# Nanobody recognition of a winged helix-turn-helix regulator

The chosen site on this winged helix-turn-helix transcriptional regulator from Actinomycetota posed a problem of mixed chemistry. Arginines, whose long aliphatic stems end in charged tips, lay among small hydrophobic residues and exposed strand backbone, and a binder had to accommodate them all. The structures and every binding outcome described here came from computation, and none from experiment.

Target sequence: MLETSGIARGMYELGALVVDLDSYSARLDGHDLEISGSQLELLAVLIANKHRVMDRDELAKMLGLQHARTVDVLLSSLRHRIGREFVRNVRSRGWIIDATAFAS

Starting nanobody: QVQLQESGGGLVQAGGSLRLSCAASGSILRILLMGWYRQAPGKEREFVATIDRRGNTYYADSVKGRFTISRDNAKNTVYLQMNSLKPEDTAVYYCAVLARAPDDPDTLDLYWGQGTQVTVSS

The two are predicted to dock like this:
């Protein structure tokens, strides 16, 4: 169902964070994050759009998801896994990855 | 709480240049991103350029190589140098600031300026 996303394959990097959509893996400071394929794709979309705020509907569209509520679940689980400081809520607007959280 | 004051817009011939400025003031000083968006009549507001607090810059494809964003951290001011202007650059340009919310350290607030008109005649 969700294989029609607009997410290019390859490697996405943000500081110490590396997401590889060819091998479906992610590492932070060299440590494997062990997150799901959907969480990997979400992270890649956020990295590719680190310059701007992404709303739920736009995220759902880019991930090939039918329901924006699925994005909420993915965001909640991703933030639980890697920390809330890495992916920030923008009040009444959406979500942005915080590049400064990955510096070092 | 954060006030944004844009300046530098105006009327210019195609091929010309303008420099936009936006000064941020107020009670919030934890700015993550400063940037510029634009809105042409009847269209959605679109991204132009941002600069983060480390100085990394990002540009829309339509302006790469022609526009340069910069910031003066001491003055909390962001600039947009616009060169080789085209009629399609005509729009109201809005300063945007993304800063930490005072009531929740995990939440960000997005602030907008009032906008400055840029008109590029052919």
């Amino acid at each position: 169902m969700l294989e029609t996303s607009g997410i290019a394959r390859g490697m996405y990097e943000l500081g110490a964070l590396v997401v590889d959509l060819d091998s479906y893996s992610a590492r932070l400071d060299g440590h494997d994050l062990e997150i799901s394929g959907s969480q990997l794709e979400l992270l890649a979309v956020l990295i590719a759009n680190k310059h701007r705020v992404m709303d739920r509907d736009e995220l759902a569209k880019m991930l090939g998801l039918q329901h924006a509520r699925t994005v909420d679940v993915l965001l909640s689980s991703l933030r639980h896994r890697i920390g809330r400081e890495f992916v920030r809520n923008v009040r009444s607007r959406g979500w942005i990855i915080d590049a400064t959280a990955f510096a070092s | 709480q954060v006030q944004l004051q844009e300046s530098g817009g105006g009327l210019v011939q195609a091929g010309g240049s303008l420099r936009l400025s936006c000064a941020a003031s107020g009670s919030i000083l934890r700015i993550l991103l400063m940037g510029w968006y634009r809105q042409a009549p009847g269209k959605e507001r679109e991204f132009v350029a941002t600069i983060d607090r480390r100085g990394n810059t990002y540009y829309a494809d339509s302006v790469k190589g022609r526009f340069t964003i910069s910031r003066d951290n001491a003055k909390n001011t962001v600039y947009l140098q616009m060169n080789s202007l085209k009629p399609e650059d005509t729009a109201v340009y809005y300063c945007a600031v993304l800063a930490r919310a005072p009531d929740d350290p995990d939440t960000l607030d997005l602030y907008w300026g009032q906008g400055t008109q840029v008109t590029v005649s052919s």

Residues are numbered sequentially along each chain, rather than by an antibody scheme, and belong to the nanobody unless assigned to the target. In the starting model, CDR2 met the target's Lys50, His51 and Thr100, while CDR3 ran along the target's Arg88 to Arg93. Each variant was made from, and compared with, the best design so far.

## CDR2 and the basic rim

Tyr58, which rested against the target's Lys50 and His51, was changed to Ile. The variant was predicted to bind worse and was set aside. Isoleucine reached the same residues, but the hydrogen bond from Arg53 to the target's Thr100 disappeared. A flat aromatic ring probably suited this surface better than a branched chain.

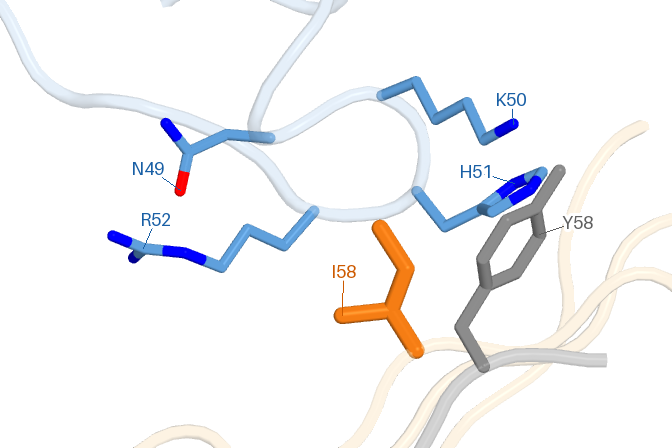
Tyr58 to Ile beside the target's Lys50, His51 and Arg52, with the old side chain in gray, the new one in orange and target residues in blue. Here and below, any dashes link polar atoms that lie close in one sampled model; the text counts only contacts that most of the models share.

The next variant combined Arg53 to Ser with Arg100 to Ile. Arg53 had hydrogen-bonded to the target's Thr100, and Arg100 had lain close to the like charge of the target's Arg88. The pair gave a predicted gain and was carried forward. Both new residues only grazed those partners. Reduced repulsion from a basic surface was a plausible cause, although Arg30 now approached the target's Arg88.

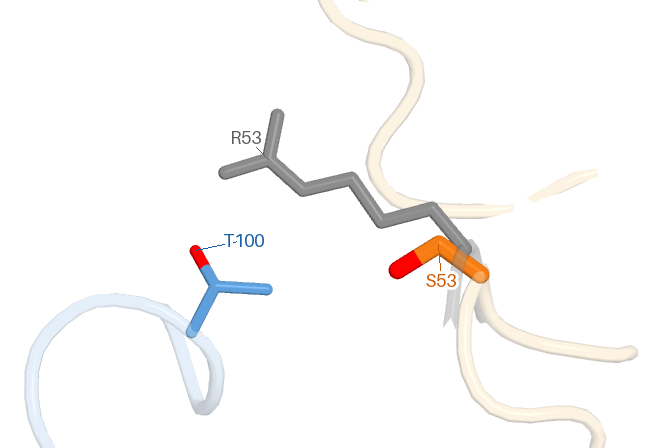
Arg53 to Ser, shown with the target's Thr100.

## CDR3 along the target strand

Leu108 lay against the target's Arg88 and Val90, and its backbone paired with the target's Asn89 and Arg91. Changing Leu108 to Arg was predicted to destabilize the complex severely, so leucine stayed. The variant could not be placed reliably on the target. The likely difficulty was a positive charge forced into a nonpolar position beside another arginine.

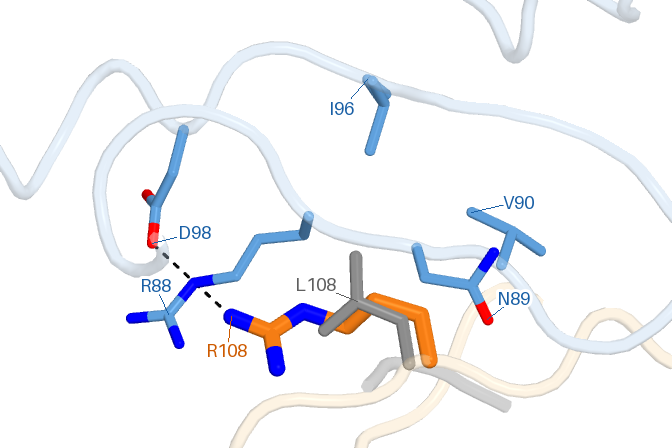
Leu108 to Arg among the target's Arg88, Asn89, Val90 and Ile96.

Arg54 to Val was tested with Asp106 to Val. Arg54 had only brushed the target's Ala103, whereas Asp106 had formed a salt bridge with the target's Arg84. This variant was predicted to bind more tightly and became the best design so far. Val54 had no persistent partner, and Val106 leaned on the target's Arg84 and Glu85. Nonpolar contact may have been worth more than an exposed salt bridge, or the benefit may have come from shedding another positive charge.

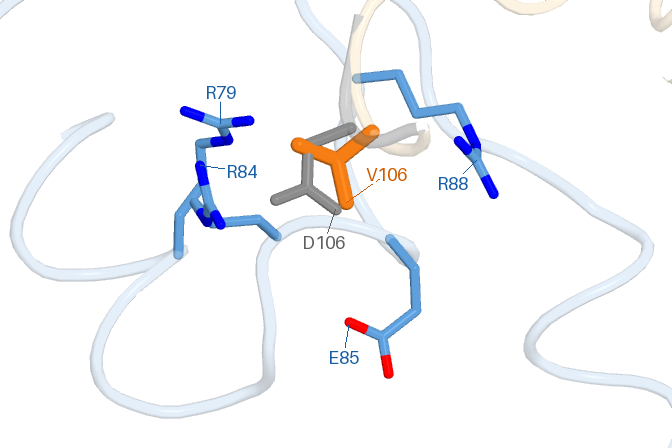
Asp106 to Val near the target's Arg84, Glu85 and Arg88.

Pro105 to Glu and Leu108 to Tyr altered both a residue whose backbone hydrogen-bonded to the target's Arg88 and the leucine over the target's Val90. A large predicted loss followed, and neither was kept. Tyr108 preserved the backbone pairing, but Glu105 made no lasting contact, and Val106 and Leu110 lost their hold on the target. Losing proline's rigidity or adding a bulky ring could each have shifted the loop.

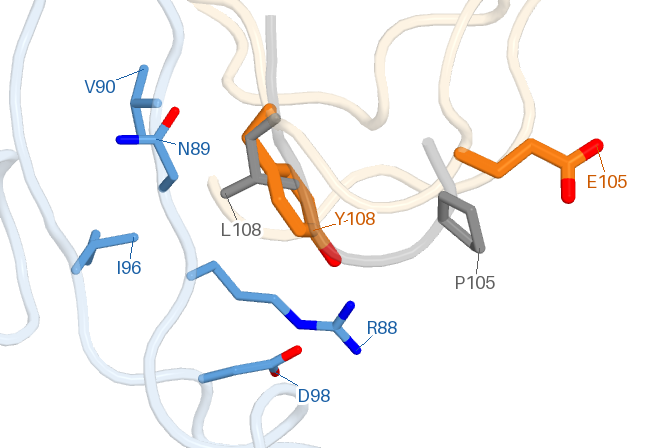
Pro105 to Glu and Leu108 to Tyr, with the target's Arg88, Asn89 and Val90.

Asp103 formed a salt bridge with the target's Arg91, and Thr107 rested against the same arginine. Together, Asp103 to Glu and Thr107 to Gln were expected to hurt greatly and were dropped. Yet the bridge survived, and Gln107 added a hydrogen bond to the target's Asn89. The contacts did not explain the result, though longer, more flexible side chains may have cost more to order.

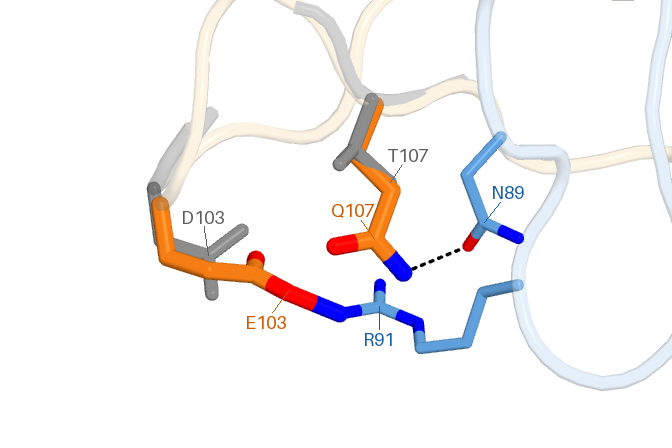
Asp103 to Glu and Thr107 to Gln beside the target's Asn89 and Arg91.

## The hydrophobic patch and its borders

Arg30 to Pro was paired with Leu98 to Arg. In CDR1, Arg30 had bridged to the target's Asp98 and hydrogen-bonded to the target's Thr100, while Leu98 had covered the target's Val53 and Val90. The variant was predicted to bind far more weakly and was discarded. No dependable arrangement of the complex emerged. Either removing those polar bonds or burying a charge against valines might have sufficed.

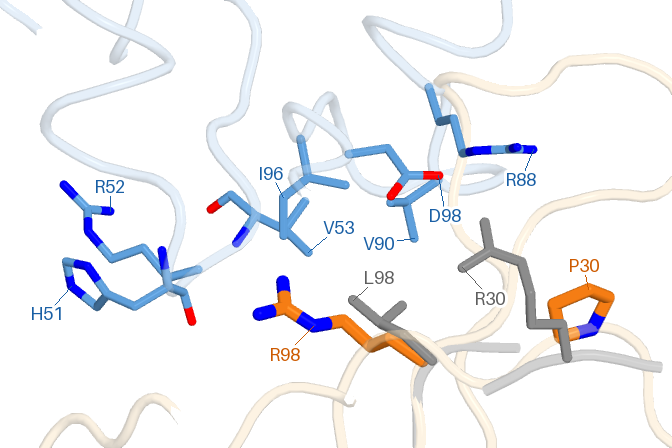
Arg30 to Pro and Leu98 to Arg, superimposed on the earlier design's pose, with the target's Val53, Val90 and Asp98.

Val54 to Thr and Ile100 to Asp changed one residue with no regular partner and another that skimmed the target's Arg88. Predicted binding was essentially unchanged, and the existing design was retained. Thr54 remained unengaged, while Asp100 formed a salt bridge with that arginine. The attraction may have done little more than repay the cost of stripping water from the charges.

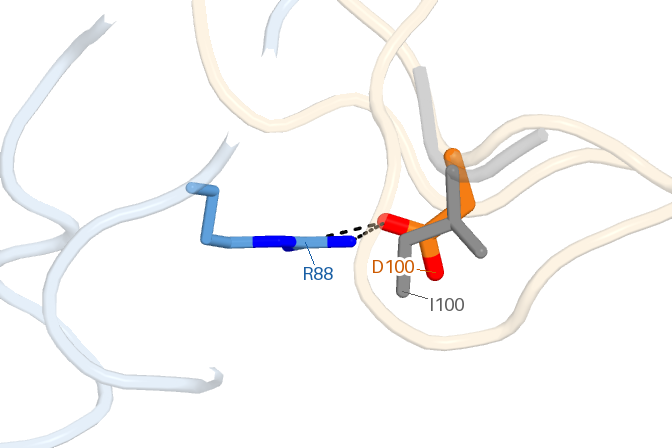
Ile100 to Asp, shown with the target's Arg88.

Another variant joined Val54 to Gly, at the same unengaged position, with Leu108 to Met, against the target's Arg88 and Val90. It was predicted to bind worse and went no further. Methionine reproduced leucine's contacts, but Leu32 parted from the target's Asp98. Both substitutions added flexibility, which may have been the cost.

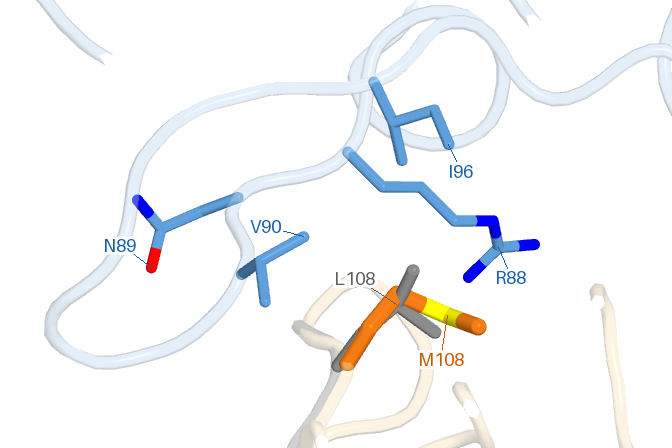
Leu108 to Met beside the target's Arg88, Val90 and Ile96.

Ile100 to Lys came with Leu110 to Phe. Ile100 had lightly touched the target's Arg88, and Leu110 had lain along the target's Arg93. The predicted loss was large, so both were left behind. Lys100 found no stable partner, and Phe110 kept the contact with Arg93. Restoring positive charge near the target's Arg88 may have been responsible, as may the larger ring.

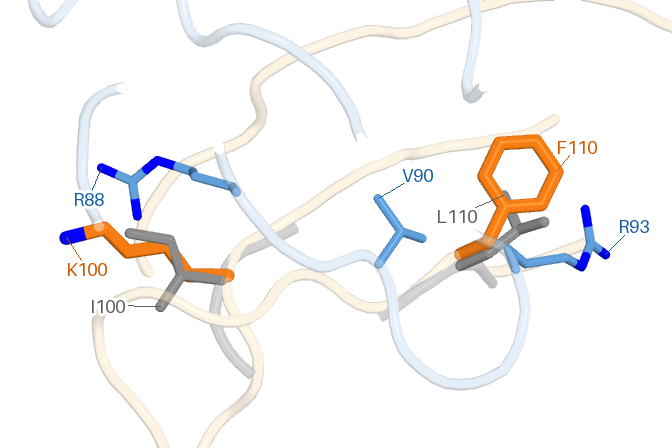
Ile100 to Lys and Leu110 to Phe, with the target's Arg88, Val90 and Arg93.

Val54 to Arg restored the starting residue at a position without steady contacts, while Asp109 to Tyr replaced a salt-bridge partner of the target's Arg91. The combination was predicted to destabilize the complex greatly and was rejected. Its position on the target was uncertain. Because earlier designs had accommodated Arg54, suspicion fell mainly on the lost carboxylate.

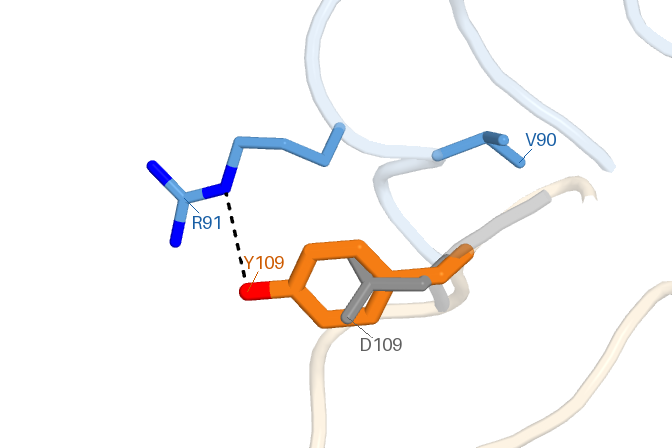
Asp109 to Tyr near the target's Val90 and Arg91.

## The periphery of the interface

Leu33 to Tyr accompanied Tyr58 to Thr. Leu33 had made glancing contact with the target's Lys50, His51, Arg52 and Ile96, and Tyr58 had rested on the target's His51. The pair was expected to hurt and was not adopted. Tyr33 met the target's Ile96 and hydrogen-bonded to the backbone of the target's Ile97, while Thr58 still reached the histidine. As with isoleucine earlier, losing the ring at position 58 was a plausible cause.

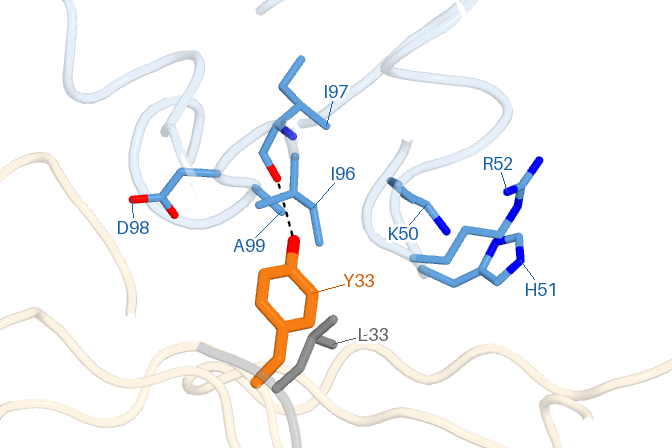
Leu33 to Tyr among the target's His51, Ile96 and Ile97.

Ser53, just within reach of the target's Thr100, became Glu, and Val106, against the target's Arg84 and Glu85, became Ile. The prediction was about level with the best design so far, which stood. Glu53 sat near the like charge of the target's Asp98, while Ile106 stayed against the target's Arg84 and made a backbone hydrogen bond to the target's Arg88. The effects were presumably small or offsetting.

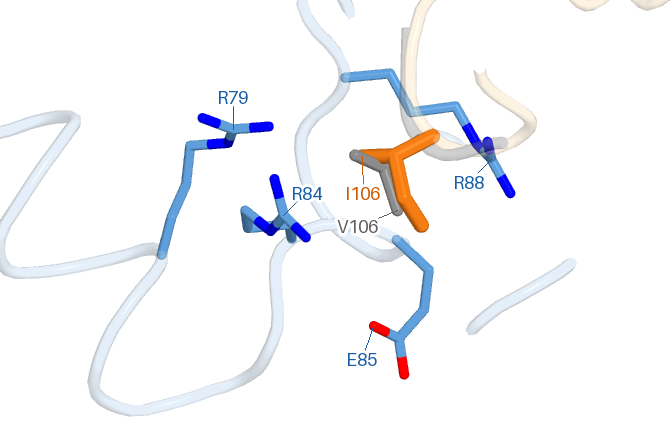
Val106 to Ile near the target's Arg84, Glu85 and Arg88.

Leu110, alongside the target's Arg93, was changed on its own to Thr. The variant was predicted to bind better, and the substitution was carried forward. Threonine kept the contact and added a hydrogen bond to the arginine. Its methyl and hydroxyl groups probably suited a partner that was itself part nonpolar and part polar.

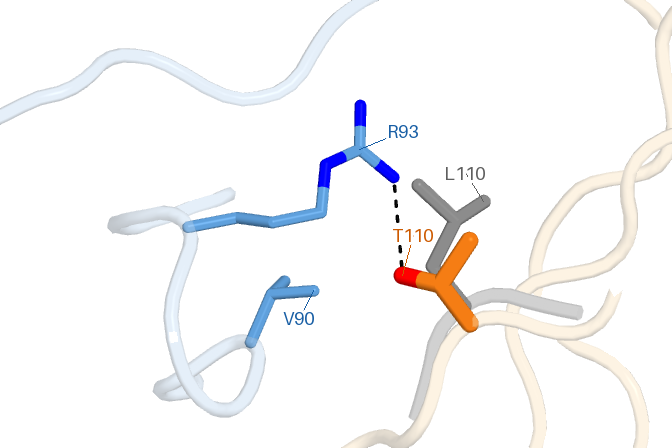
Leu110 to Thr beside the target's Val90 and Arg93.

Leu32 to Val and Asn56 to Ser shortened residues that had, respectively, pressed against the target's Asp98 and grazed the target's Lys50. Together they were predicted to stabilize the complex, giving a new best design so far. Val32 kept its contact and Ser56 hydrogen-bonded to the lysine. Asp52 also gained a salt bridge to that lysine, and Ser53 a hydrogen bond to the target's Thr100. The smaller side chains may have let CDR1 and CDR2 settle closer.

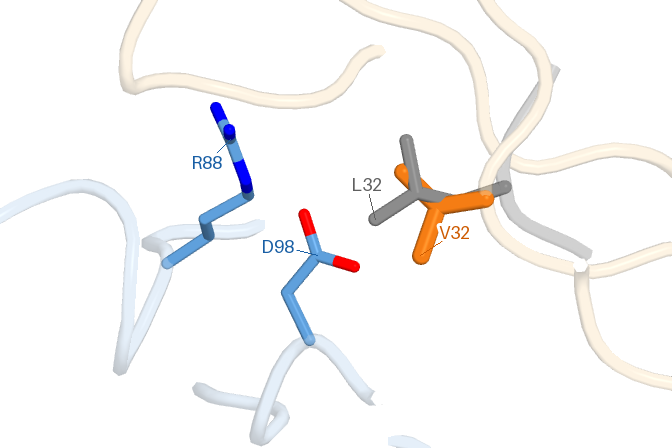
Leu32 to Val, with the target's Arg88 and Asp98.

## Positions 106 to 108 of CDR3

Val106 to Gln, beside the target's Arg84, was combined with Leu108 to Arg, over the target's Arg88 and Val90. The variant was predicted to bind far worse and was abandoned. It had no well-defined binding mode. Arg108 alone had behaved the same way, so little could be inferred about glutamine.

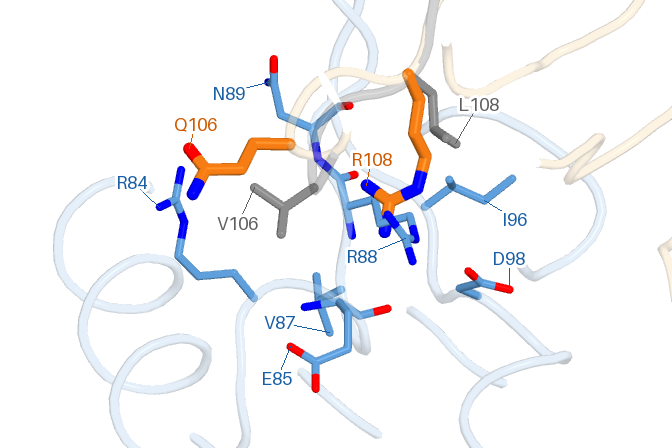
Val106 to Gln and Leu108 to Arg, superimposed on the earlier design's pose, with the target's Arg84, Arg88 and Ile96.

Thr107 to Tyr and Leu108 to Ile replaced neighbors lying against the target's Arg91 and against its Arg88 and Val90, respectively. The outcome was a predicted loss, and neither was retained. Tyr107 extended to the target's Asn89 and Ile108 kept leucine's contacts, but Leu98 withdrew from the target's Val90 and Ile96, and Val32 from the target's Asp98. Added bulk or altered branching may have disturbed the wider fit.

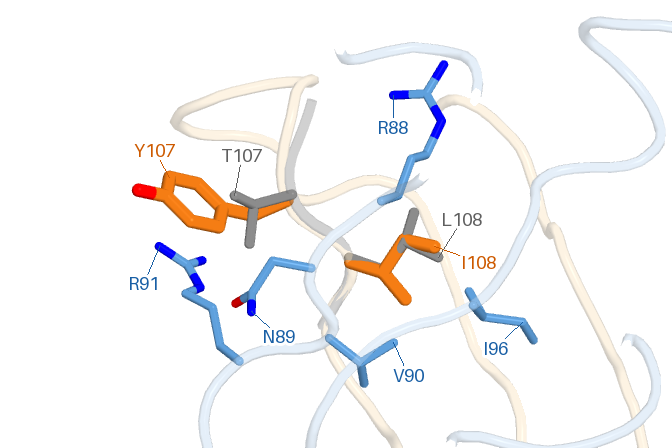
Thr107 to Tyr and Leu108 to Ile along the target's Arg88, Asn89, Val90 and Arg91.

## What the predictions favored

The best design overall carried Val32, Ser53, Val54, Ser56, Ile100, Val106 and Thr110. It was predicted to bind far better than the starting nanobody, with a confidently modelled interface.

Final nanobody: QVQLQESGGGLVQAGGSLRLSCAASGSILRIVLMGWYRQAPGKEREFVATIDSVGSTYYADSVKGRFTISRDNAKNTVYLQMNSLKPEDTAVYYCAVLAIAPDDPVTLDTYWGQGTQVTVSS

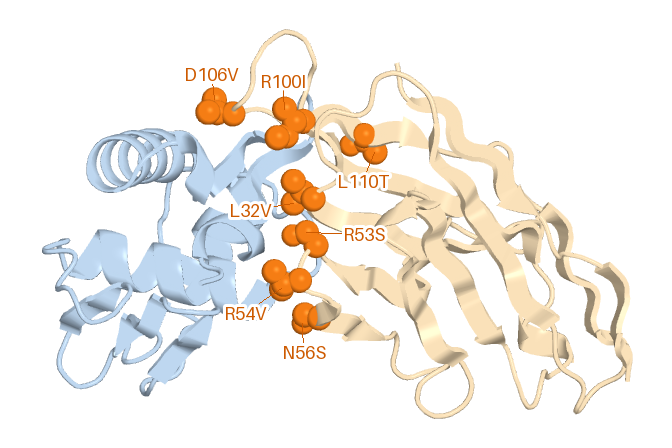
The whole final complex, with the target in pale blue, the binder in pale orange and side chains that differ from the start as orange spheres.

The predictions favored a nonpolar center, with Leu98 over the target's Val53, Val90 and Ile96, and Leu108 pairing its backbone with the target strand. Every variant that replaced either leucine was predicted to bind worse. Around this center, the favored design held the target's Arg91 with Asp103, Thr107 and Asp109, retained Pro105, and offered Arg30 to the target's Asp98 and Thr100. Most of these residues were changed only in pairs, leaving their individual importance uncertain.

At the edges, the predictions favored an aromatic ring at 58, a small hydroxyl-bearing residue at 110 and, less certainly, compact side chains at 32, 53 and 56 and a branched aliphatic one at 106. They argued against positive charge at 108, and probably at 98 and 100, and against lengthening side chains around the target's Arg91 merely to add contacts.